A bulky tryptophan on a strand marks one end of this site on a PRC-barrel domain-containing protein from Ilumatobacter. The site extends from there across a helix, several loops and further strands.

Target: MTMSINEIPRNPSESYTGHEVIGSDGETVGKVTDVVYDDTTNQPTWLVVKPGFLRAEHYAPVEGSYTTEDGNIVLPFDKQWLKAAPVASGDHVMDSGLQRDLVHHYGRSVD

Starting design, a 74-residue helical minibinder: SSAAEEAEYEAFLAAMRRRRELLERLKSLPPEEWEAVFDEELRRIEAEPGNPPYAEMFRRGREALYNVARRLQQ

Predicted complex (target, then binder):
Amino acid sequence: MTMSINEIPRNPSESYTGHEVIGSDGETVGKVTDVVYDDTTNQPTWLVVKPGFLRAEHYAPVEGSYTTEDGNIVLPFDKQWLKAAPVASGDHVMDSGLQRDLVHHYGRSVD
Amino acid sequence: SSAAEEAEYEAFLAAMRRRRELLERLKSLPPEEWEAVFDEELRRIEAEPGNPPYAEMFRRGREALYNVARRLQQ
């Protein structure tokens, strides 16, 4: 029960956690289990997405995603692209090395 | 360096915003116009100074973007 938890709610967090995530290919990827925020701007930056079989969680960028009228979050990447992303650690910490790897994964090239 | 990494991340965010803006433009157009609009935007990205690192994301993601645009037009 820390006072920092009672700060003004960040609307994007309430719009993401628990929602279904759809790949650009129309495939259901999983559900959002957490949201990573930028420490300086307090803006949401990454979604943590968990497939529905106790599978590894993956990060997807908030920027460029779209929310449908049904409340689903559509990524601009297909399911396979997302599932190839670096696996989320259990504490969902985003350090600069991991962020760089994610940016490379989504934004530059794939092998 | 830390400054270079921040610049790269900001460029990635800018690229993702451009991709969403492109999606919005495609949604407002008939599909037969999509190739021309997409190609024009890709050429603009490729022409930007600094050997733009995110052109491949746009190229690779062409069909994915069309799939989303098609879905949103329904």

The structures and binding changes described here were all computed, and none was measured. The binder faced the target mainly with its first and third helices. Each round mutated the binder, starting from the best design so far, and was compared with that design.

## Round 1: Arg19 and Asp39

Arg19 went to Phe and Asp39 to Glu. Arg19 had rested on target Pro76 and hydrogen-bonded to its backbone, while Asp39 had no steady contact. Predicted binding was essentially unchanged, and neither mutation was kept. Phe19 still lay against Pro76 and Glu39 stayed off the interface, suggesting that the hydrogen bond was dispensable.

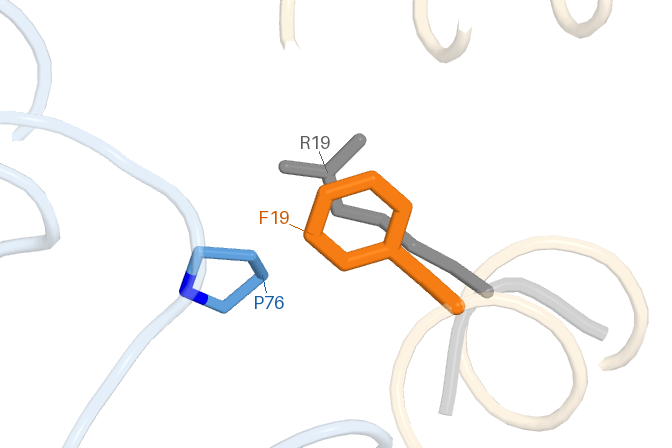
Arg19 to Phe beside target Pro76, with the old side chain gray, the new one orange and target residues blue. Throughout, dashed lines are the polar contacts of just the one model drawn; only those that persist from model to model count as bonds in the text.

## Round 2: Glu8

Glu8, which formed a salt bridge with target Arg108, was changed to Tyr. This variant was predicted to bind more weakly and was dropped. The ring settled against target Val103 and His104, but that packing apparently did not make up for the lost charge pair or the added bulk.

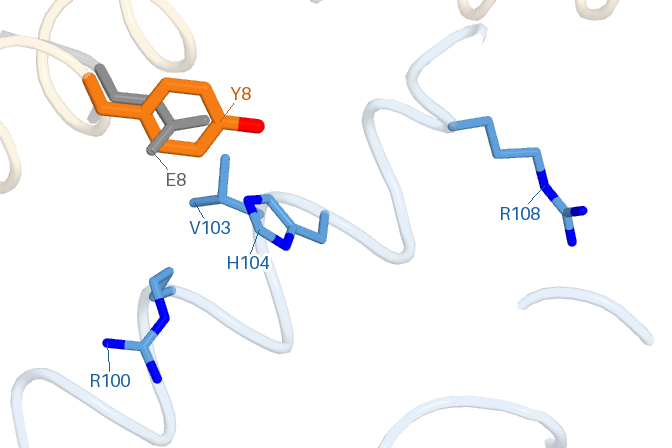
Glu8 to Tyr, with target Arg100, Val103, His104 and Arg108.

## Round 3: Glu8 and Tyr9

Next came Glu8 to Arg with Tyr9 to Ile. Glu8 had paired with target Arg108, and Tyr9 had covered target Trp46, Gln99 and Val103. The result was predicted to bind much more weakly, with no reliable placement on the target. Charge repulsion or the missing aromatic ring could have been responsible, but the two were not separated.

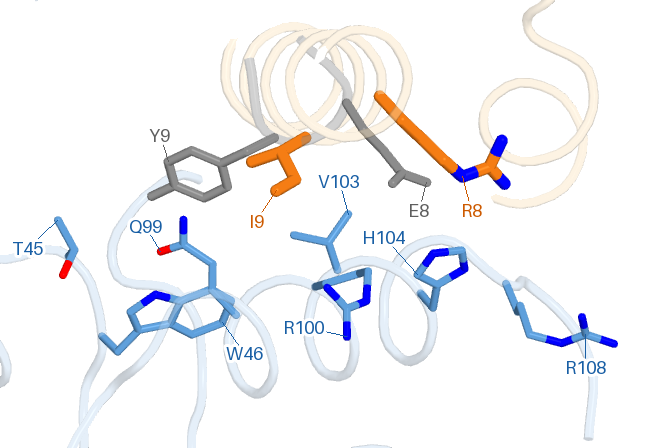
Tyr9 to Ile and Glu8 to Arg, near target Trp46, Gln99, Val103 and Arg108.

## Round 4: Phe12 and Glu24

Phe12 became Met and Glu24 became Arg. Phe12 had nestled among target Trp46, Pro61, Val103, Tyr106 and Gly107, whereas Glu24 only grazed target Tyr66. The pair was predicted to bind far more weakly, and its position was uncertain. I suspect that flexible Met filled the hydrophobic pocket less well than a flat ring, though Arg24 may have contributed.

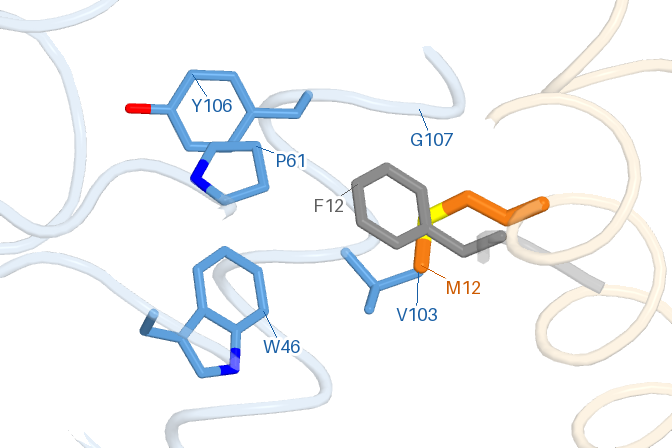
Phe12 to Met, overlaid on the earlier design's pose, among target Trp46, Pro61, Val103, Tyr106 and Gly107.

## Round 5: Arg60

Arg60, on the third helix, lay against target Trp81 and was mutated to Thr. The variant was predicted to bind more tightly and became the best design so far. Thr60 touched target Ser109 instead, and binder Arg71 reached target Ile22, while binder Glu8 lost its salt bridge. A shorter, neutral side chain may have let the helix settle better.

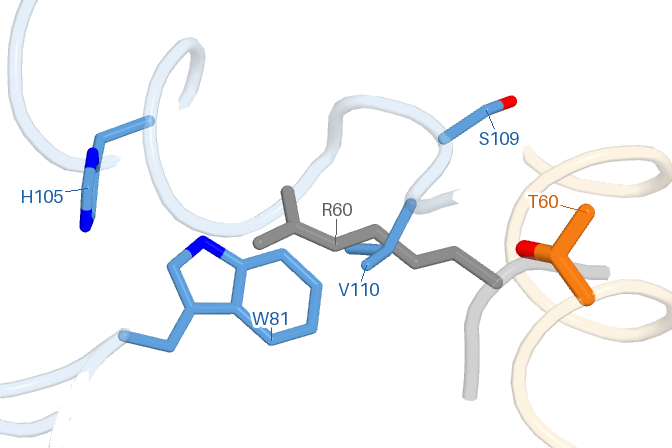
Arg60 to Thr, with target Trp81, His105, Ser109 and Val110.

## Round 6: Phe12

On the Thr60 design, Phe12 was changed to Gln. Its ring had contacted target Pro61, Val103, Tyr106 and Gly107. Alone, this mutation gave a design predicted to bind much more weakly, with no dependable bound arrangement. A polar amide is costly to bury without hydrogen-bond partners, and probably suited this largely nonpolar pocket poorly.

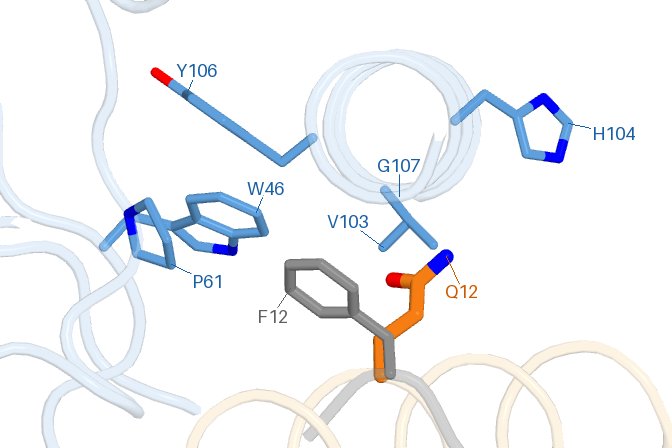
Phe12 to Gln, superimposed on the earlier design's pose, near target Pro61, Val103, Tyr106 and Gly107.

## Round 7: Arg17 and Lys27

Arg17 to Tyr was combined with Lys27 to Asp. Arg17 had lain along target Glu63 in a salt bridge, and Lys27 had both leaned on and hydrogen-bonded to target Tyr66. Together they gave a design predicted to bind far more weakly. Tyr17 merely brushed Glu63, and short Asp27 found no steady partner. Either loss could have mattered.

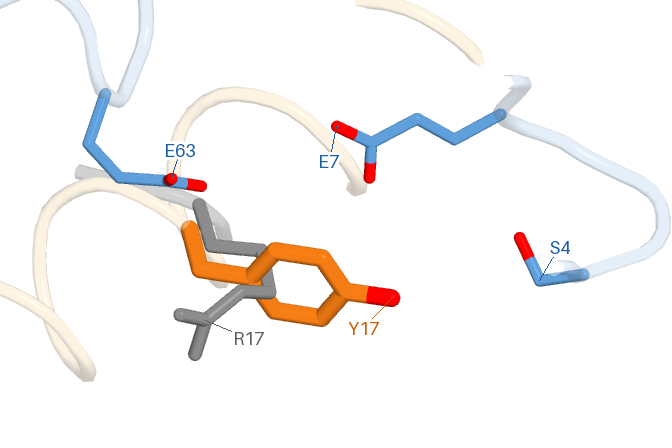
Arg17 to Tyr, with target Ser4, Glu7 and Glu63.

## Round 8: Met16 and Leu72

Met16 went to Ser and Leu72 to Phe. Met16 had fitted against target Glu63, Gly64, Pro76 and Phe77, and Leu72 against target Tyr66. This variant was predicted to bind much more weakly and could not be placed with confidence. Small, polar Ser would likely leave a gap between those loops, although the larger Phe72 could share the blame.

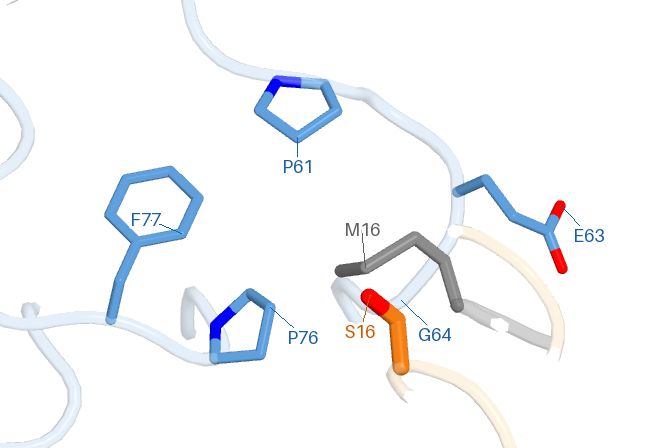
Met16 to Ser, near target Glu63, Gly64, Pro76 and Phe77.

## Round 9: Arg20 and Leu72

Here the mutations were Arg20 to Tyr and Leu72 to Lys, at residues touching target Gly64 and Tyr66, respectively. The design was predicted to bind far more weakly. Both replacements kept those partners, but binder Met16 lost target Gly64 and binder Lys27 lost its hydrogen bond to target Tyr66. The neighbors may have been nudged out of place, by one mutation or both.

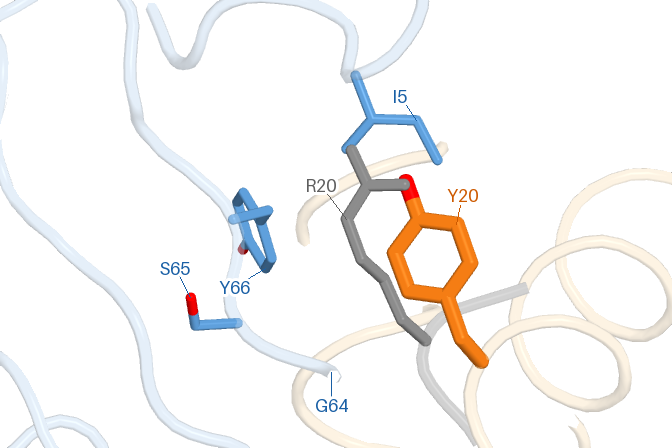
Arg20 to Tyr, with target Ile5, Gly64, Ser65 and Tyr66.

## Round 10: Glu8 and Arg71

Glu8 became Lys and Arg71 became Tyr. By now Glu8 was hydrogen-bonded to target His104, and Arg71 lay over target Ile22 and Gly26. The combination was predicted to bind more tightly, so both mutations joined Thr60 in the best design so far.

Lys8 hardly touched target Val103, while Tyr71 kept the old contacts and added target Val74. An aromatic ring on this nonpolar patch is a plausible explanation, but Tyr71 was never tried alone. Position 8 evidently could carry a positive charge, which points toward Ile9 as the likelier problem in round 3.

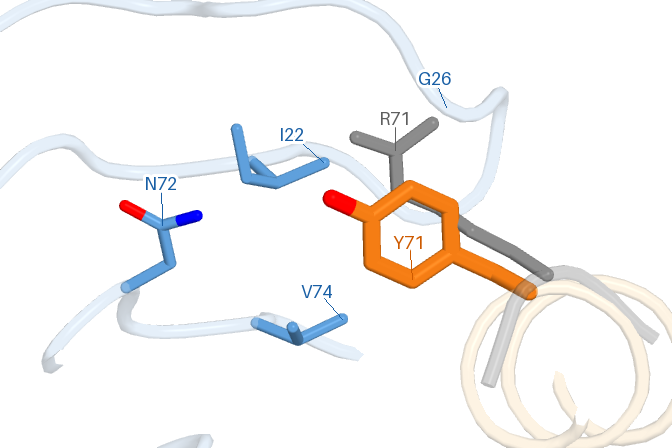
Arg71 to Tyr, with target Ile22, Gly26, Asn72 and Val74.

## Round 11: Tyr9

Tyr9, still against target Trp46, Gln99 and Val103, was mutated to Phe. Predicted binding stayed about level, and Tyr was retained. Phe9 held the same partners and also touched target Thr45, so the ring appeared to matter more than its hydroxyl.

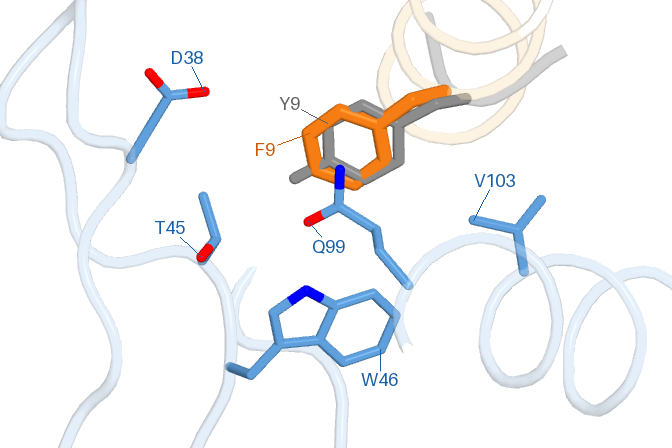
Tyr9 to Phe, among target Thr45, Trp46, Gln99 and Val103.

## Round 12: Phe12 and Arg19

Phe12 to Gln was now paired with Arg19 to Phe. Phe12 had sat against target Val103, Tyr106 and Gly107, and Arg19 against target Pro76. The variant was predicted to bind much more weakly, without a trustworthy pose. Since Phe19 was tolerated in round 1 and Gln12 was damaging alone, Gln12 was the probable cause.

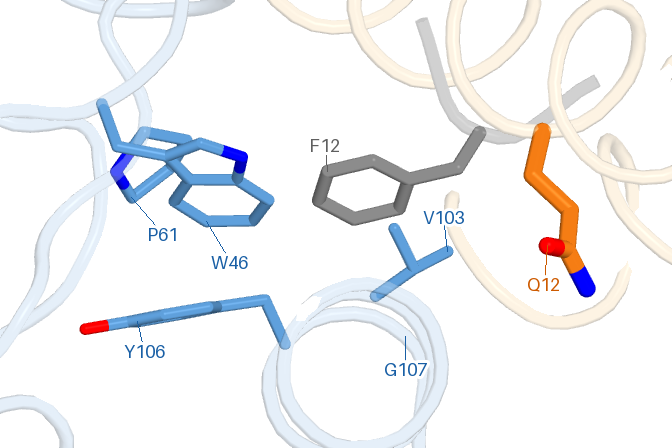
Phe12 to Gln, near target Trp46, Pro61, Val103, Tyr106 and Gly107.

## Round 13: Phe12 and Leu72

Phe12 went to Tyr and Leu72 to Ile. The former had contacted target Val103, Tyr106 and Gly107, the latter target Tyr66. The pair was predicted to bind more weakly and was discarded. Both new residues kept those contacts, yet binder Tyr9, Arg20 and Glu24 parted from target Trp46, Gly64 and Tyr66, respectively. The extra hydroxyl or the altered branching may have shifted the binder.

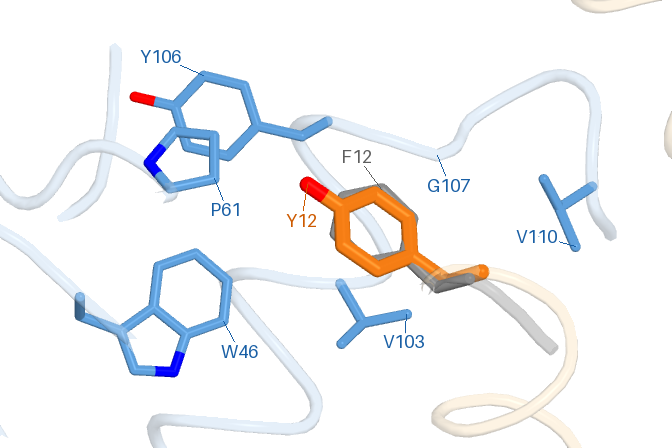
Phe12 to Tyr, with target Trp46, Pro61, Val103, Tyr106 and Gly107.

## Round 14: Glu5 and Met16

Glu5 to Trp came with Met16 to Phe. Glu5 had touched target Arg100, and Met16 had filled the space by target Glu63, Gly64, Pro76 and Phe77. This design was predicted to bind far more weakly. Trp5 spread over target Gln99, Arg100 and Val103, but Phe16 missed target Phe77 and binder Tyr9 lost target Trp46. Either rigid ring may have spoiled the fit.

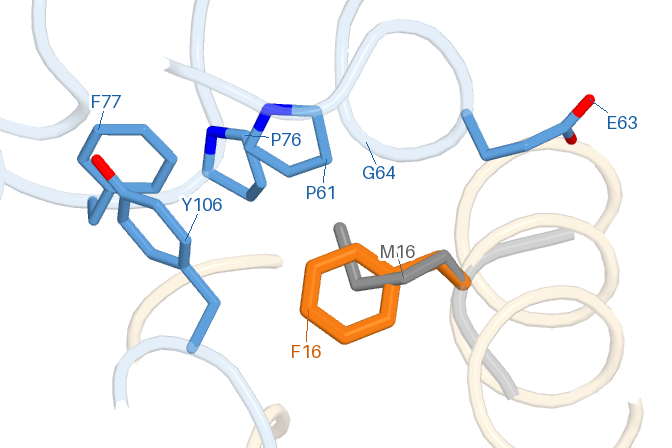
Met16 to Phe, near target Glu63, Gly64, Pro76 and Phe77.

## Round 15: Met16

Met16 alone was changed to Asn, at its contact with target Glu63, Gly64, Pro76 and Phe77. The variant was predicted to bind much more weakly, and where it sat was unclear. Taken with the Ser and Phe variants, this suggested that the recess suits a long, flexible, nonpolar side chain.

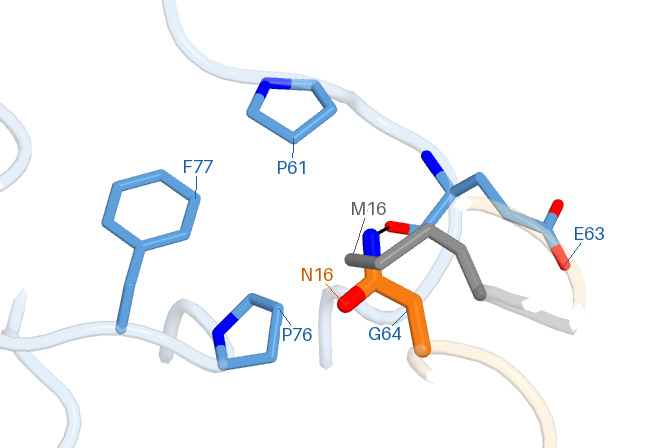
Met16 to Asn, with target Pro61, Glu63, Gly64, Pro76 and Phe77.

## Round 16: Arg17

Arg17, the salt-bridge partner of target Glu63, was mutated to Leu. With this single mutation the design was predicted to bind far more weakly, and no convincing complex emerged. Neither Leu nor the earlier Tyr can balance a carboxylate's charge, so the ion pair probably helped anchor the first helix.

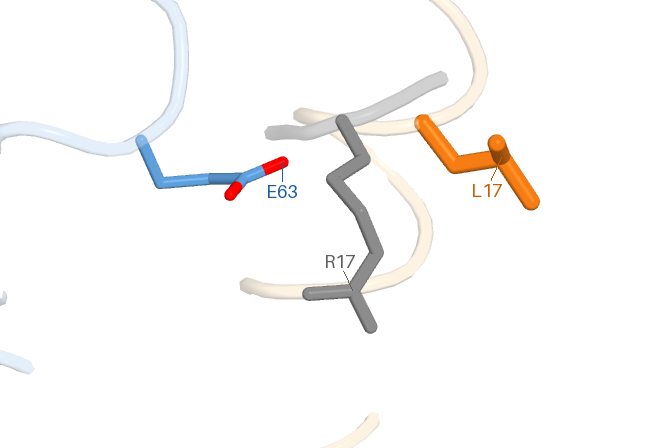
Arg17 to Leu, beside target Glu63.

## Round 17: Glu56 and Ala64

Glu56 became His and Ala64 became Asp. Glu56 had been close to the like-charged target Asp111, and Ala64 had only skimmed target Ser24 and Pro76. The variant was predicted to bind more tightly, and both mutations were kept.

His56 hydrogen-bonded to the backbone of target Gly107 and touched target Ser109, while Asp64 met target Ser24 with a hydrogen bond. Binder Tyr54 and Val68 also gained target Val103 and Pro76, respectively. Relief of repulsion and the new hydrogen bonds could both have helped, but their shares are unknown.

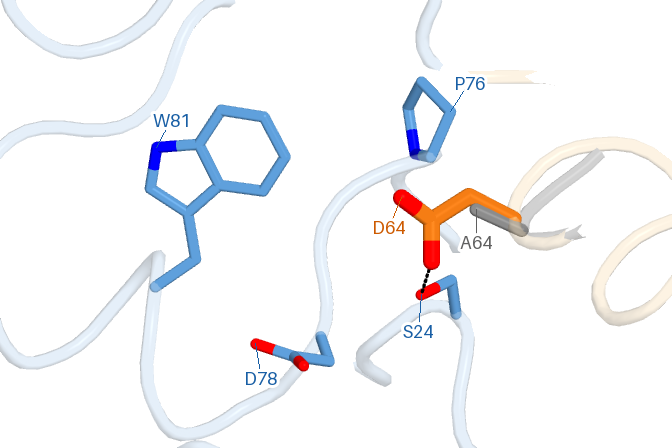
Ala64 to Asp, with target Ser24, Pro76, Asp78 and Trp81.

## What the target wants

The round 17 design was the best overall, carrying Glu8 to Lys, Glu56 to His, Arg60 to Thr, Ala64 to Asp and Arg71 to Tyr. It was predicted to bind much more tightly than the start, with a confidently modelled interface.

Final design: SSAAEEAKYEAFLAAMRRRRELLERLKSLPPEEWEAVFDEELRRIEAEPGNPPYAHMFRTGREDLYNVARYLQQ

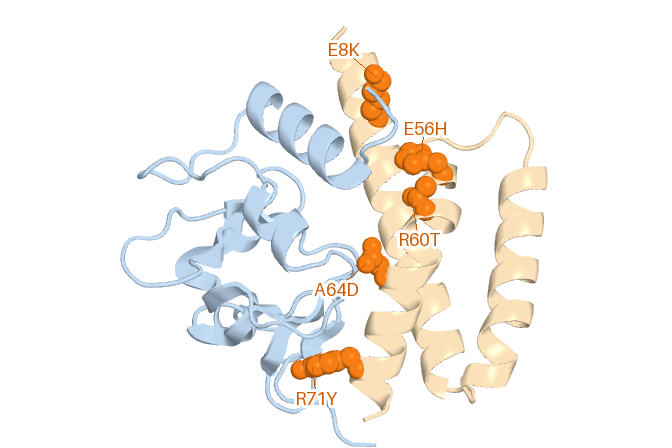
The final complex, with the target pale blue, the binder pale orange and side chains that differ from the start as orange spheres.

On the binder's first helix, the predictions favored Phe12 against target Val103, Tyr106 and Gly107, flexible Met16 against target Pro76 and Phe77, and Arg17 paired with target Glu63. Binder position 9 accepted either Tyr or Phe beside target Trp46, and positions 8 and 19 allowed some variation. Around target Tyr66, binder Arg20, Lys27 and Leu72 looked worth keeping, although they were only ever mutated alongside another residue.

On the third helix, the predictions favored small, neutral Thr at binder position 60. Less certainly, since these came in pairs, they favored an aromatic at 71 over target Ile22 and Val74, and hydrogen-bonding residues at 56 and 64 facing target Gly107 and Ser24. They argued most clearly against polar replacements for binder Phe12 or Met16 and against removing the positive charge of binder Arg17.